Q: The target is a GIY-YIG domain-containing protein from Candidatus Nealsonbacteria bacterium CG02_land_8_20_14_3_00_37_10.

Target sequence: MTNWYNFSEDLNLVPSTEGVYLLADTYHNVAYAGRADDLRKRLSEHPDPQNSCLRRKNIEYFAFEENSNSESRETELIDKYDPECNRT

Starting minibinder sequence: SVFKRVDKLMKEAGAKVGQILPESSPEEEERAAKEIKKIALKWLDKMIEVAKEDGELLAVVEEAKKNVEKAKITLDVQRTLRELPKKVAALQ

Folding the sequences together gives this model.
């Protein structure tokens, strides 16, 4: 997992690869964990999220990890962080 | 104000704690839990020093310190720090 990047500045650093990502608020509290077949495409969409929980939060930061086993890794991150916006 | 100073410290604590990943192996998790607690307690002590003149704010931060001291896993520390800004905001 990378260190925290800022949505306002760092999206161009994200590779177009399969992996997992974390979204965090201004306190760096992890609000969401997800996976994508294309990290760059997926993270470019999150500044305008469809998830209502994420819309209500001030999401400023992301982190990512290139990982070809992204489904398994996403499950692990959800279990370990218990992110508020992954709950149903 | 004292609330702005504590808010800045909460953001700094989050930035440092956010570098510590939860781990799957028991040995790695034990190391991560010890490290996250050490960092969180350092920043909570700084918040207590700032908050000492505001009894309600001090009580909220001291409760968070007690909860971190009891924590056995990284997630319990992270949950405590996730809830702290909400509790501080409720005083305003």
């Amino acid at each position: 997992m990378t260190n925290w990047y800022n949505f306002s500045e760092d999206l161009n650093l994200v590779p177009s690869t399969e992996g997992v990502y974390l979204l965090a608020d201004t306190y760096h509290n992890v609000a969401y964990a997800g996976r994508a077949d294309d990290l760059r495409k997926r993270l470019s969409e999150h500044p305008d999220p469809q998830n209502s929980c994420l819309r209500r939060k001030n999401i400023e930061y992301f982190a990512f990890e290139e990982n070809s086993n992204s489904e398994s890794r996403e499950t692990e991150l959800i279990d370990k962080y218990d992110p508020e916006c992954n709950r149903t | 104000s004292v609330f702005k100073r504590v808010d800045k410290l909460m953001k700094e604590a989050g930035a440092k704690v956010g570098q510590i990943l939860p781990e799957s192996s028991p040995e790695e998790e034990e190391r991560a839990a010890k490290e996250i607690k050490k960092i969180a307690l350092k920043w909570l002590d700084k918040m207590i020093e700032v908050a000492k003149e505001d009894g309600e704010l001090l009580a909220v931060v001291e409760e968070a310190k007690k909860n971190v001291e009891k924590a056995k896993i990284t997630l319990d520390v992270q949950r405590t720090l996730r809830e702290l800004p909400k509790k501080v905001a409720a005083l305003q």

A: All structures and outcomes here are computed predictions, untested by experiment.

Q: What does p.Lys11Thr do in the binder's first helix?

A: It is predicted to be deleterious. Binder Lys11 rests against target Thr26 and Tyr27, whereas the mutant cannot be placed reliably on the target. Threonine is short and branched, so it may lack the reach of lysine's long hydrocarbon stem.

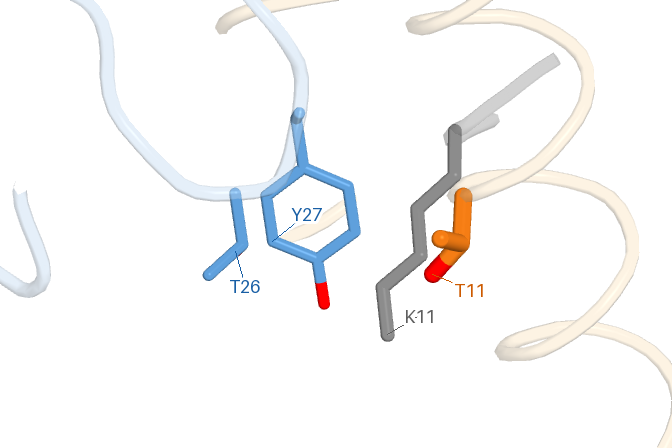
The p.Lys11Thr edit beside target Thr26 and Tyr27, with the old side chain gray, the new one orange and target residues blue. Only one of the repeated predictions is pictured each time, with dashes for its possible hydrogen bonds; the text goes by what most predictions agree on, which may be fewer bonds.

Q: And p.Lys11Glu at the same position?

A: This mutant is less likely to bind, by the model, and its position is uncertain. Glutamate suits helices, but it shortens the stem and reverses the charge, either of which might disturb the fit against target Thr26 and Tyr27. Lys11 stays.

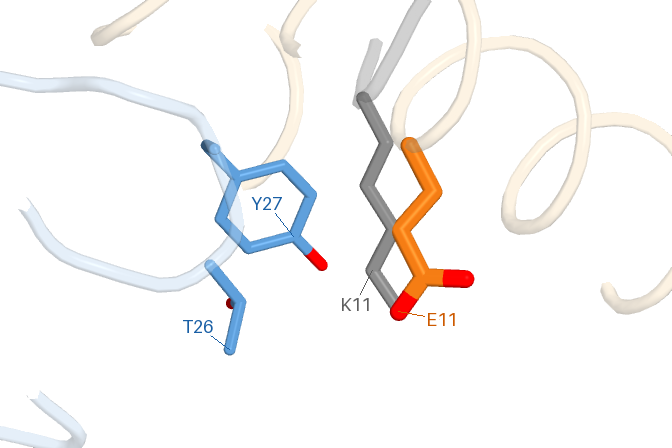
The p.Lys11Glu edit with target Thr26 and Tyr27.

Q: How does p.Pro85Leu fare in the fourth helix?

A: It is predicted to destabilize the complex. Binder Pro85 lies against target Tyr27, and no dependable arrangement emerges with leucine. Although leucine is usually the better helix former, proline's compact ring may fit this tyrosine more closely.

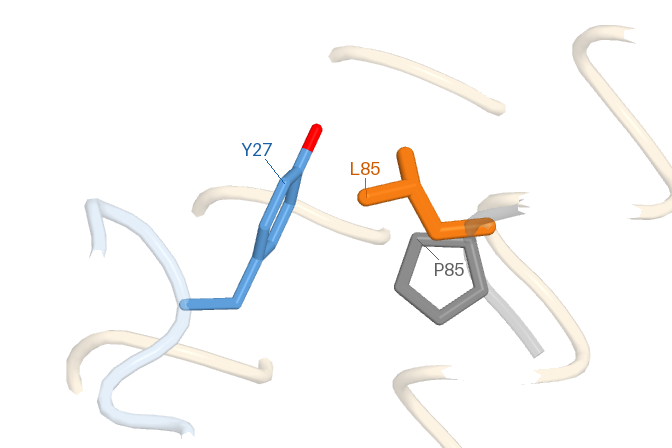
The p.Pro85Leu edit next to target Tyr27.

Q: What about p.Arg82Lys, also in that helix?

A: The edit is predicted to be deleterious. Binder Arg82 packs against target Asn29 and hydrogen-bonds to the backbone of target Asp82, despite the nearby positive charge of target Arg87. The mutant has no reliable placement. Since lysine preserves the charge, arginine's broad, hydrogen-bonding tip is probably what matters.

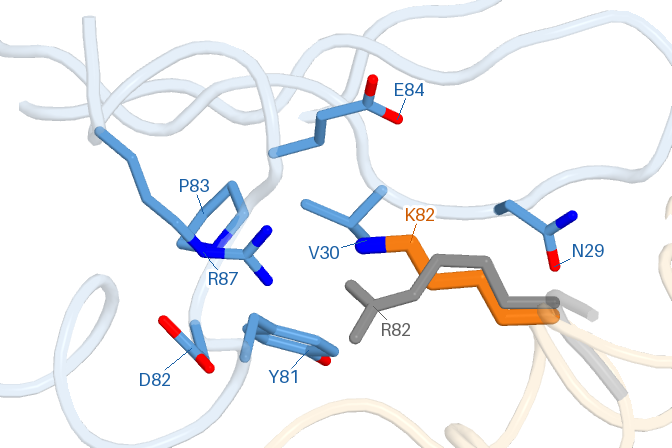
The p.Arg82Lys edit among target residues including Asn29, Asp82 and Arg87.

Q: What happens with p.Gln19Leu/p.Pro22Asp in the first helix?

A: The pair is predicted to be beneficial, and this mutant becomes the parent sequence, the basis for further edits and comparisons. Binder Gln19 only grazes target Asn3, while Leu19 packs against Asn3 and Trp4, plausibly because a hydrophobic side chain suits tryptophan.

Binder Pro22 lies on target Lys80 and Tyr81. Its aspartate replacement meets target Met1, forms a salt bridge with Arg73 and makes a backbone hydrogen bond to Tyr81, though it approaches the target's negative Glu65. Binder Leu21 loses its contact with target Met1. This comparison cannot separate the two edits' contributions.

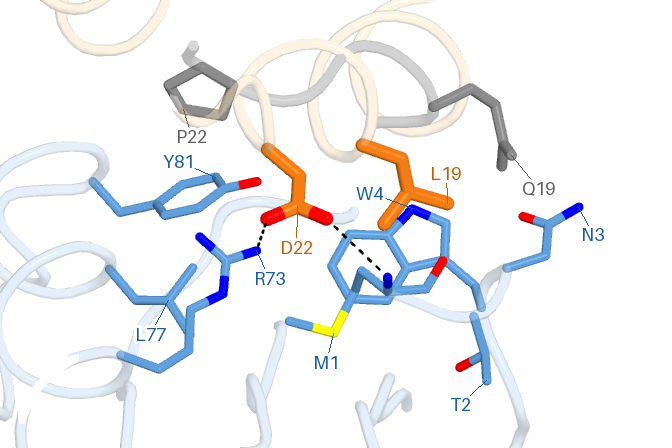
The p.Gln19Leu/p.Pro22Asp edits with target residues including Met1, Asn3, Trp4, Arg73 and Tyr81.

Q: How does p.Ser25Gln/p.Arg82Leu compare with that parent sequence?

A: It is much less likely to bind, by the model, and cannot be positioned with confidence. Binder Ser25, in a loop, only brushes target Lys80. Leucine at position 82 cannot reproduce arginine's side-chain hydrogen bonding, which is a plausible cost, but either edit could contribute.

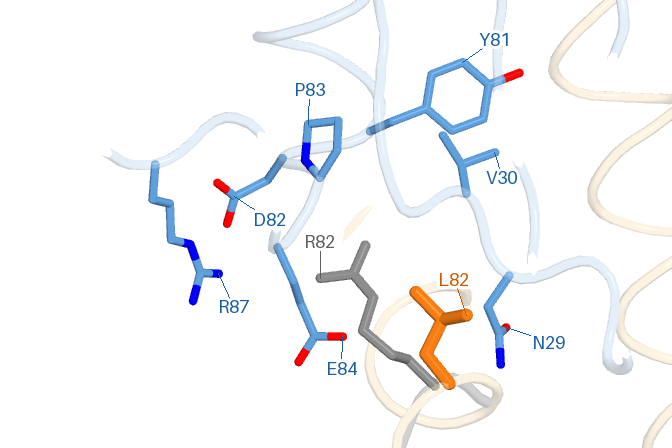
The p.Arg82Leu edit overlaid on the parent sequence's pose, near target Asn29, Asp82 and Arg87.

Q: What does p.Lys11Asn give?

A: It is predicted to be strongly deleterious. In this parent sequence, binder Lys11 makes a backbone hydrogen bond to target His28 as well as lying against Thr26 and Tyr27. Asparagine leaves the docking unresolved. Like threonine and glutamate, it lacks both lysine's length and its positive charge.

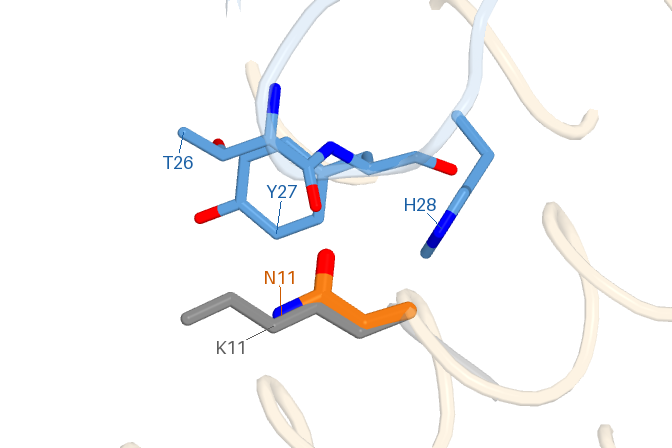
The p.Lys11Asn edit overlaid on the parent sequence's pose, with target Thr26, Tyr27 and His28.

Q: And p.Asp7Ile, a helical turn earlier?

A: That is predicted to destabilize the complex greatly, leaving no trustworthy pose. Binder Asp7 both touches and hydrogen-bonds to target Tyr27. Isoleucine offers hydrophobic surface but no side-chain acceptor, suggesting that the polar interaction matters here.

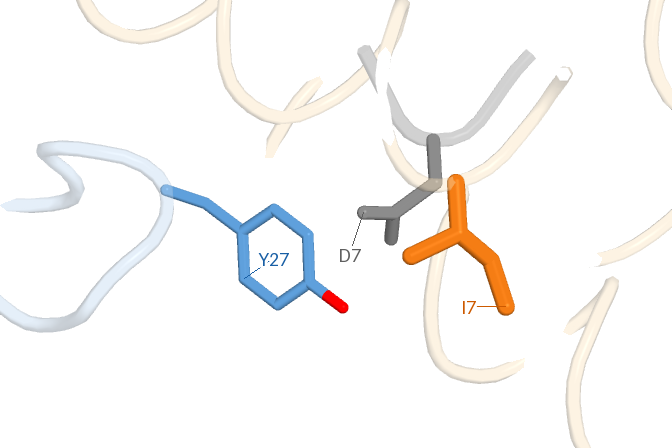
The p.Asp7Ile edit beside target Tyr27.

Q: What is the outcome of p.Arg82Ile?

A: By the model, binding becomes far less likely, and the mutant's placement is uncertain. A branched hydrocarbon cannot replace the hydrogen bond from binder Arg82 to the backbone of target Asp82. As with lysine and leucine, arginine's reach and bonding geometry seem to be missed.

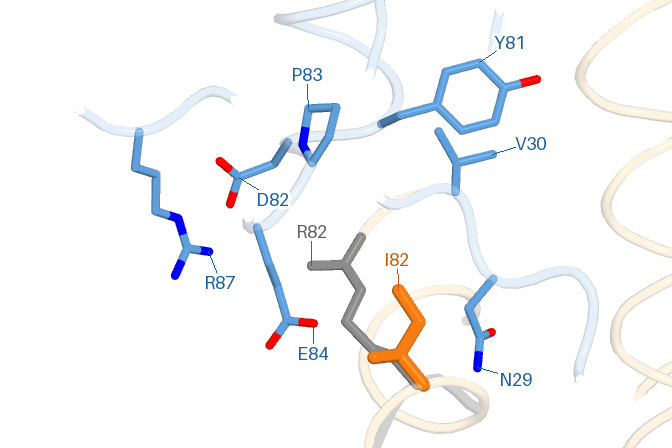
The p.Arg82Ile edit overlaid on the parent sequence's pose, near target Asn29, Asp82 and Arg87.

Q: How about p.Asp7Arg?

A: A strongly deleterious effect is predicted, with no settled arrangement of the complex. Arginine is polar, but it is much longer than aspartate and donates hydrogen bonds where aspartate accepts them. Together with the isoleucine mutant, this suggests that target Tyr27 favors a small acceptor here.

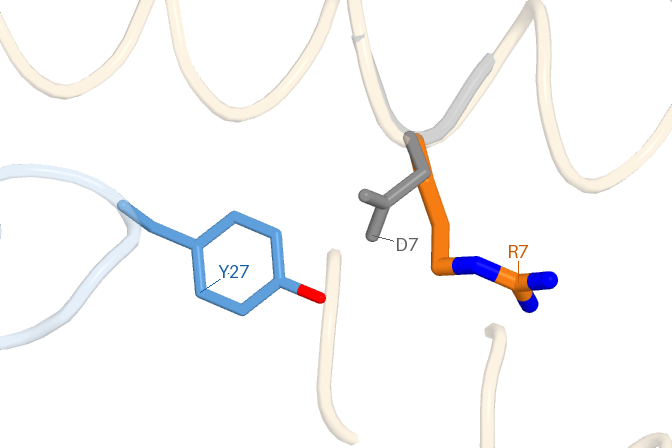
The p.Asp7Arg edit overlaid on the parent sequence's pose, beside target Tyr27.

Q: What does p.Leu81Phe do in the fourth helix?

A: It is predicted to stabilize the complex greatly and joins the parent sequence. Binder Leu81 scarcely reaches target Asn29, while Phe81 makes a backbone hydrogen bond to it. Elsewhere, binder Gly18 and Ile20 gain backbone hydrogen bonds to target Trp4 and Asn3, respectively, and Ile20 meets target Met1. Binder Ala15, Leu21 and Asp22 lose their respective packing against target His28, Tyr81 and Met1.

A backbone bond does not require an aromatic ring, so the larger side chain may act indirectly, by adjusting how the helices sit.

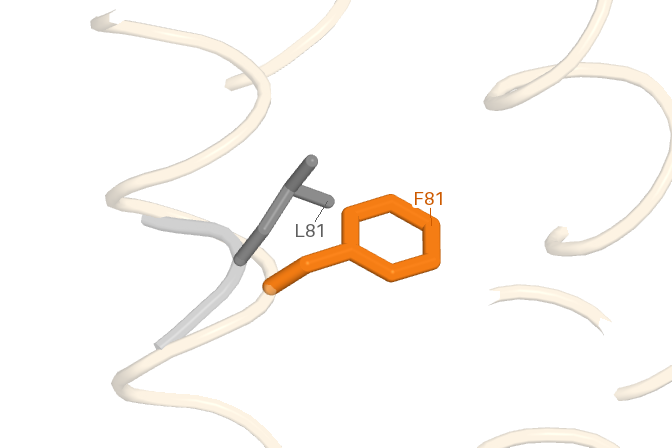
The p.Leu81Phe edit, with no target residue close enough to be drawn.

Q: And p.Gly14Gln in the first helix?

A: This mutant is far less likely to bind, by the model, and lacks a dependable pose. Binder Gly14 makes only glancing contact with target Tyr27 and His28. There may be too little room for glutamine, although the contacts alone do not establish that.

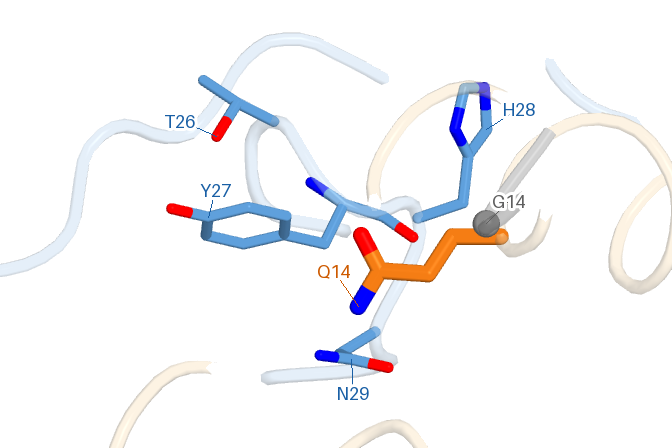
The p.Gly14Gln edit overlaid on the parent sequence's pose, with target Thr26, Tyr27, His28 and Asn29.

Q: What comes of p.Leu21Phe?

A: It is predicted to be about neutral, so the parent sequence keeps leucine. Binder Leu21 just brushes target Lys80, whereas Phe21 lies against target Arg73, Leu77, Lys80 and Tyr81, and the pose shifts. Binder Lys11 and Ala15 gain backbone hydrogen bonds to target His28 and Trp4, respectively, and Ala15 packs against His28 again. However, binder Gly18 and Ile20 lose their contacts with target Trp4, Asn3 and Met1. The gains and losses appear to cancel.

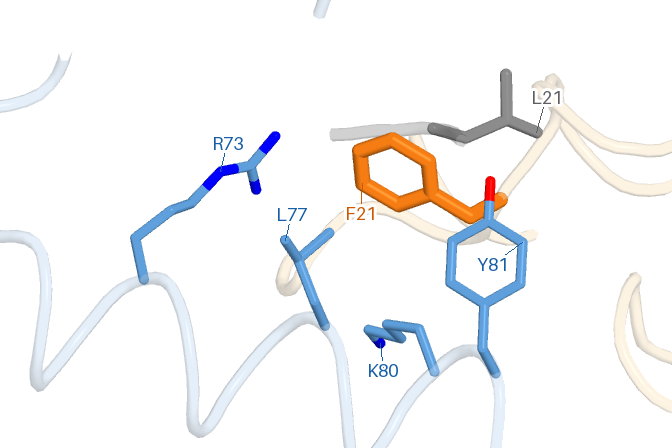
The p.Leu21Phe edit with target Arg73, Leu77, Lys80 and Tyr81, the old binder overlaid on the new pose.

Q: How does p.Arg79Asp fare in the fourth helix?

A: It is predicted to be strongly deleterious, with no reliable docking. Binder Arg79 hardly touches target Lys80 in this parent sequence, which explains little. In the starting design it forms a salt bridge with target Asp82, so an aspartate here might be repelled.

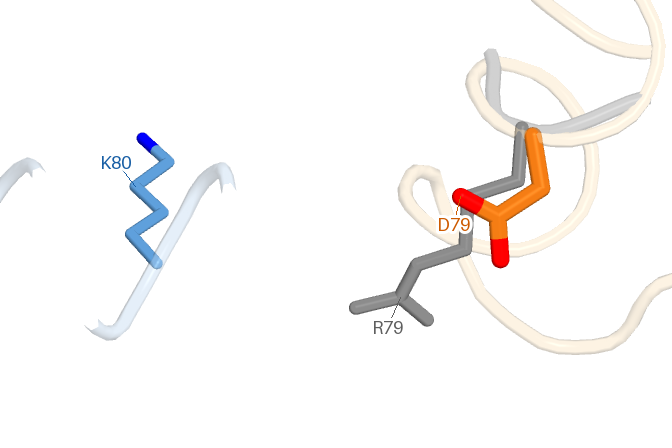
The p.Arg79Asp edit overlaid on the parent sequence's pose, near target Lys80.

Q: What about p.Pro85Phe?

A: The model predicts a large destabilization. Phenylalanine still lies against target Tyr27, but binder Phe81 loses its backbone hydrogen bond to target Asn29, binder Lys86 its salt bridge with target Glu84, and binder Ile20 its packing against target Leu22. As with leucine at position 85, extra bulk may prevent the surrounding interface from seating properly.

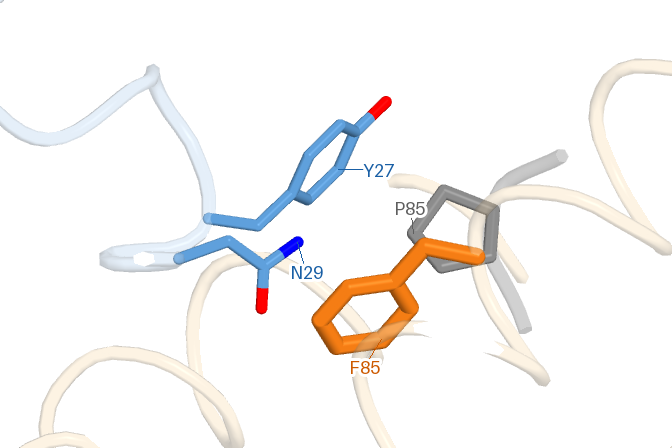
The p.Pro85Phe edit beside target Tyr27 and Asn29.

Q: What does the reversion p.Leu19Gln do?

A: It makes binding much less likely, by the model, and leaves the pose uncertain. This isolates binder Leu19 as important in the present parent sequence, even though it now only skims target Asn3 and Trp4. Its hydrophobic character may help, but such light contact does not explain the size of the effect.

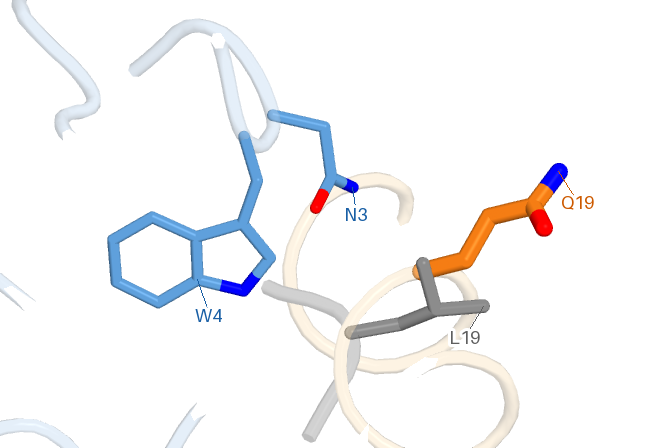
The p.Leu19Gln edit overlaid on the parent sequence's pose, with target Asn3 and Trp4.

Q: And p.Asp22Leu?

A: It is predicted to be strongly beneficial and is carried forward. Binder Asp22 no longer has any consistent target contact, while leucine nestles against target Met1, Asn3, Trp4 and Ala63. Replacing an unpaired charge with a hydrocarbon probably suits this largely hydrophobic patch. Binder Ala15 regains target His28, and binder Ser24 gains hydrogen bonds to target Lys80. Binder Gly18 and Ile20 give up their contacts with target Trp4, Asn3 and Met1.

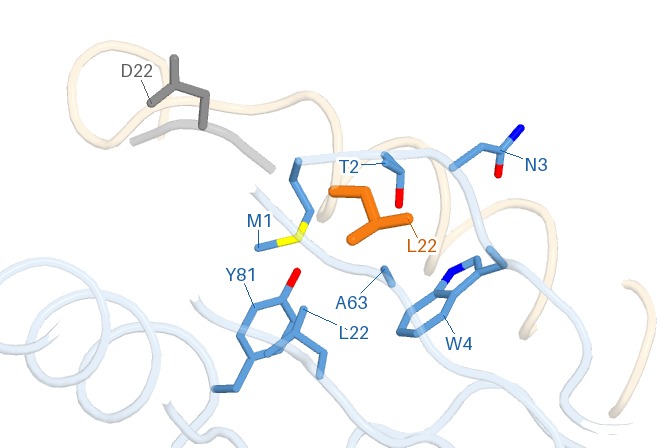
The p.Asp22Leu edit with target residues including Met1, Asn3, Trp4 and Ala63, the old binder overlaid on the new pose.

Q: Which design comes out best overall?

A: The one carrying p.Gln19Leu/p.Pro22Leu/p.Leu81Phe relative to the start. By the model, it is far more likely to bind than the starting design, and its interface is predicted with confidence.

Final sequence: SVFKRVDKLMKEAGAKVGLILLESSPEEEERAAKEIKKIALKWLDKMIEVAKEDGELLAVVEEAKKNVEKAKITLDVQRTFRELPKKVAALQ

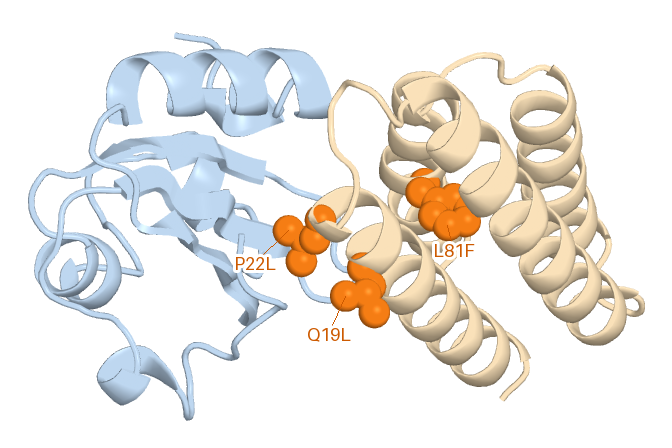
The whole final complex, with the target pale blue, the binder pale orange and side chains that differ from the start as orange spheres.

Q: What does this target want from a binder?

A: The predictions favor a close fit around target Tyr27 and its neighbors. On the binder, that means a small hydrogen-bond acceptor at Asp7, a long, positive side chain at Lys11, and compact residues at Gly14 and Pro85, with Met10 and Ala15 adding packing.

Along target Lys80 to Glu84, they favor binder Arg82 for hydrogen bonds to the target backbone, flanked by Arg79 and Lys86, which pair with target Asp82 and Glu84. Binder Leu21, Ser24, Leu75 and Gln78 also contact this stretch. The predicted gains come with hydrophobic binder residues: Leu22 against the patch around target Trp4, Leu19 nearby, and Phe81, perhaps acting indirectly.

The predictions argue against added bulk at binder positions 14 and 85, reversed charges at 7, 11 and 79, and replacing Arg82, even with lysine. As binder Phe21 illustrates, more contact at one position need not improve the modelled complex when contacts are lost elsewhere.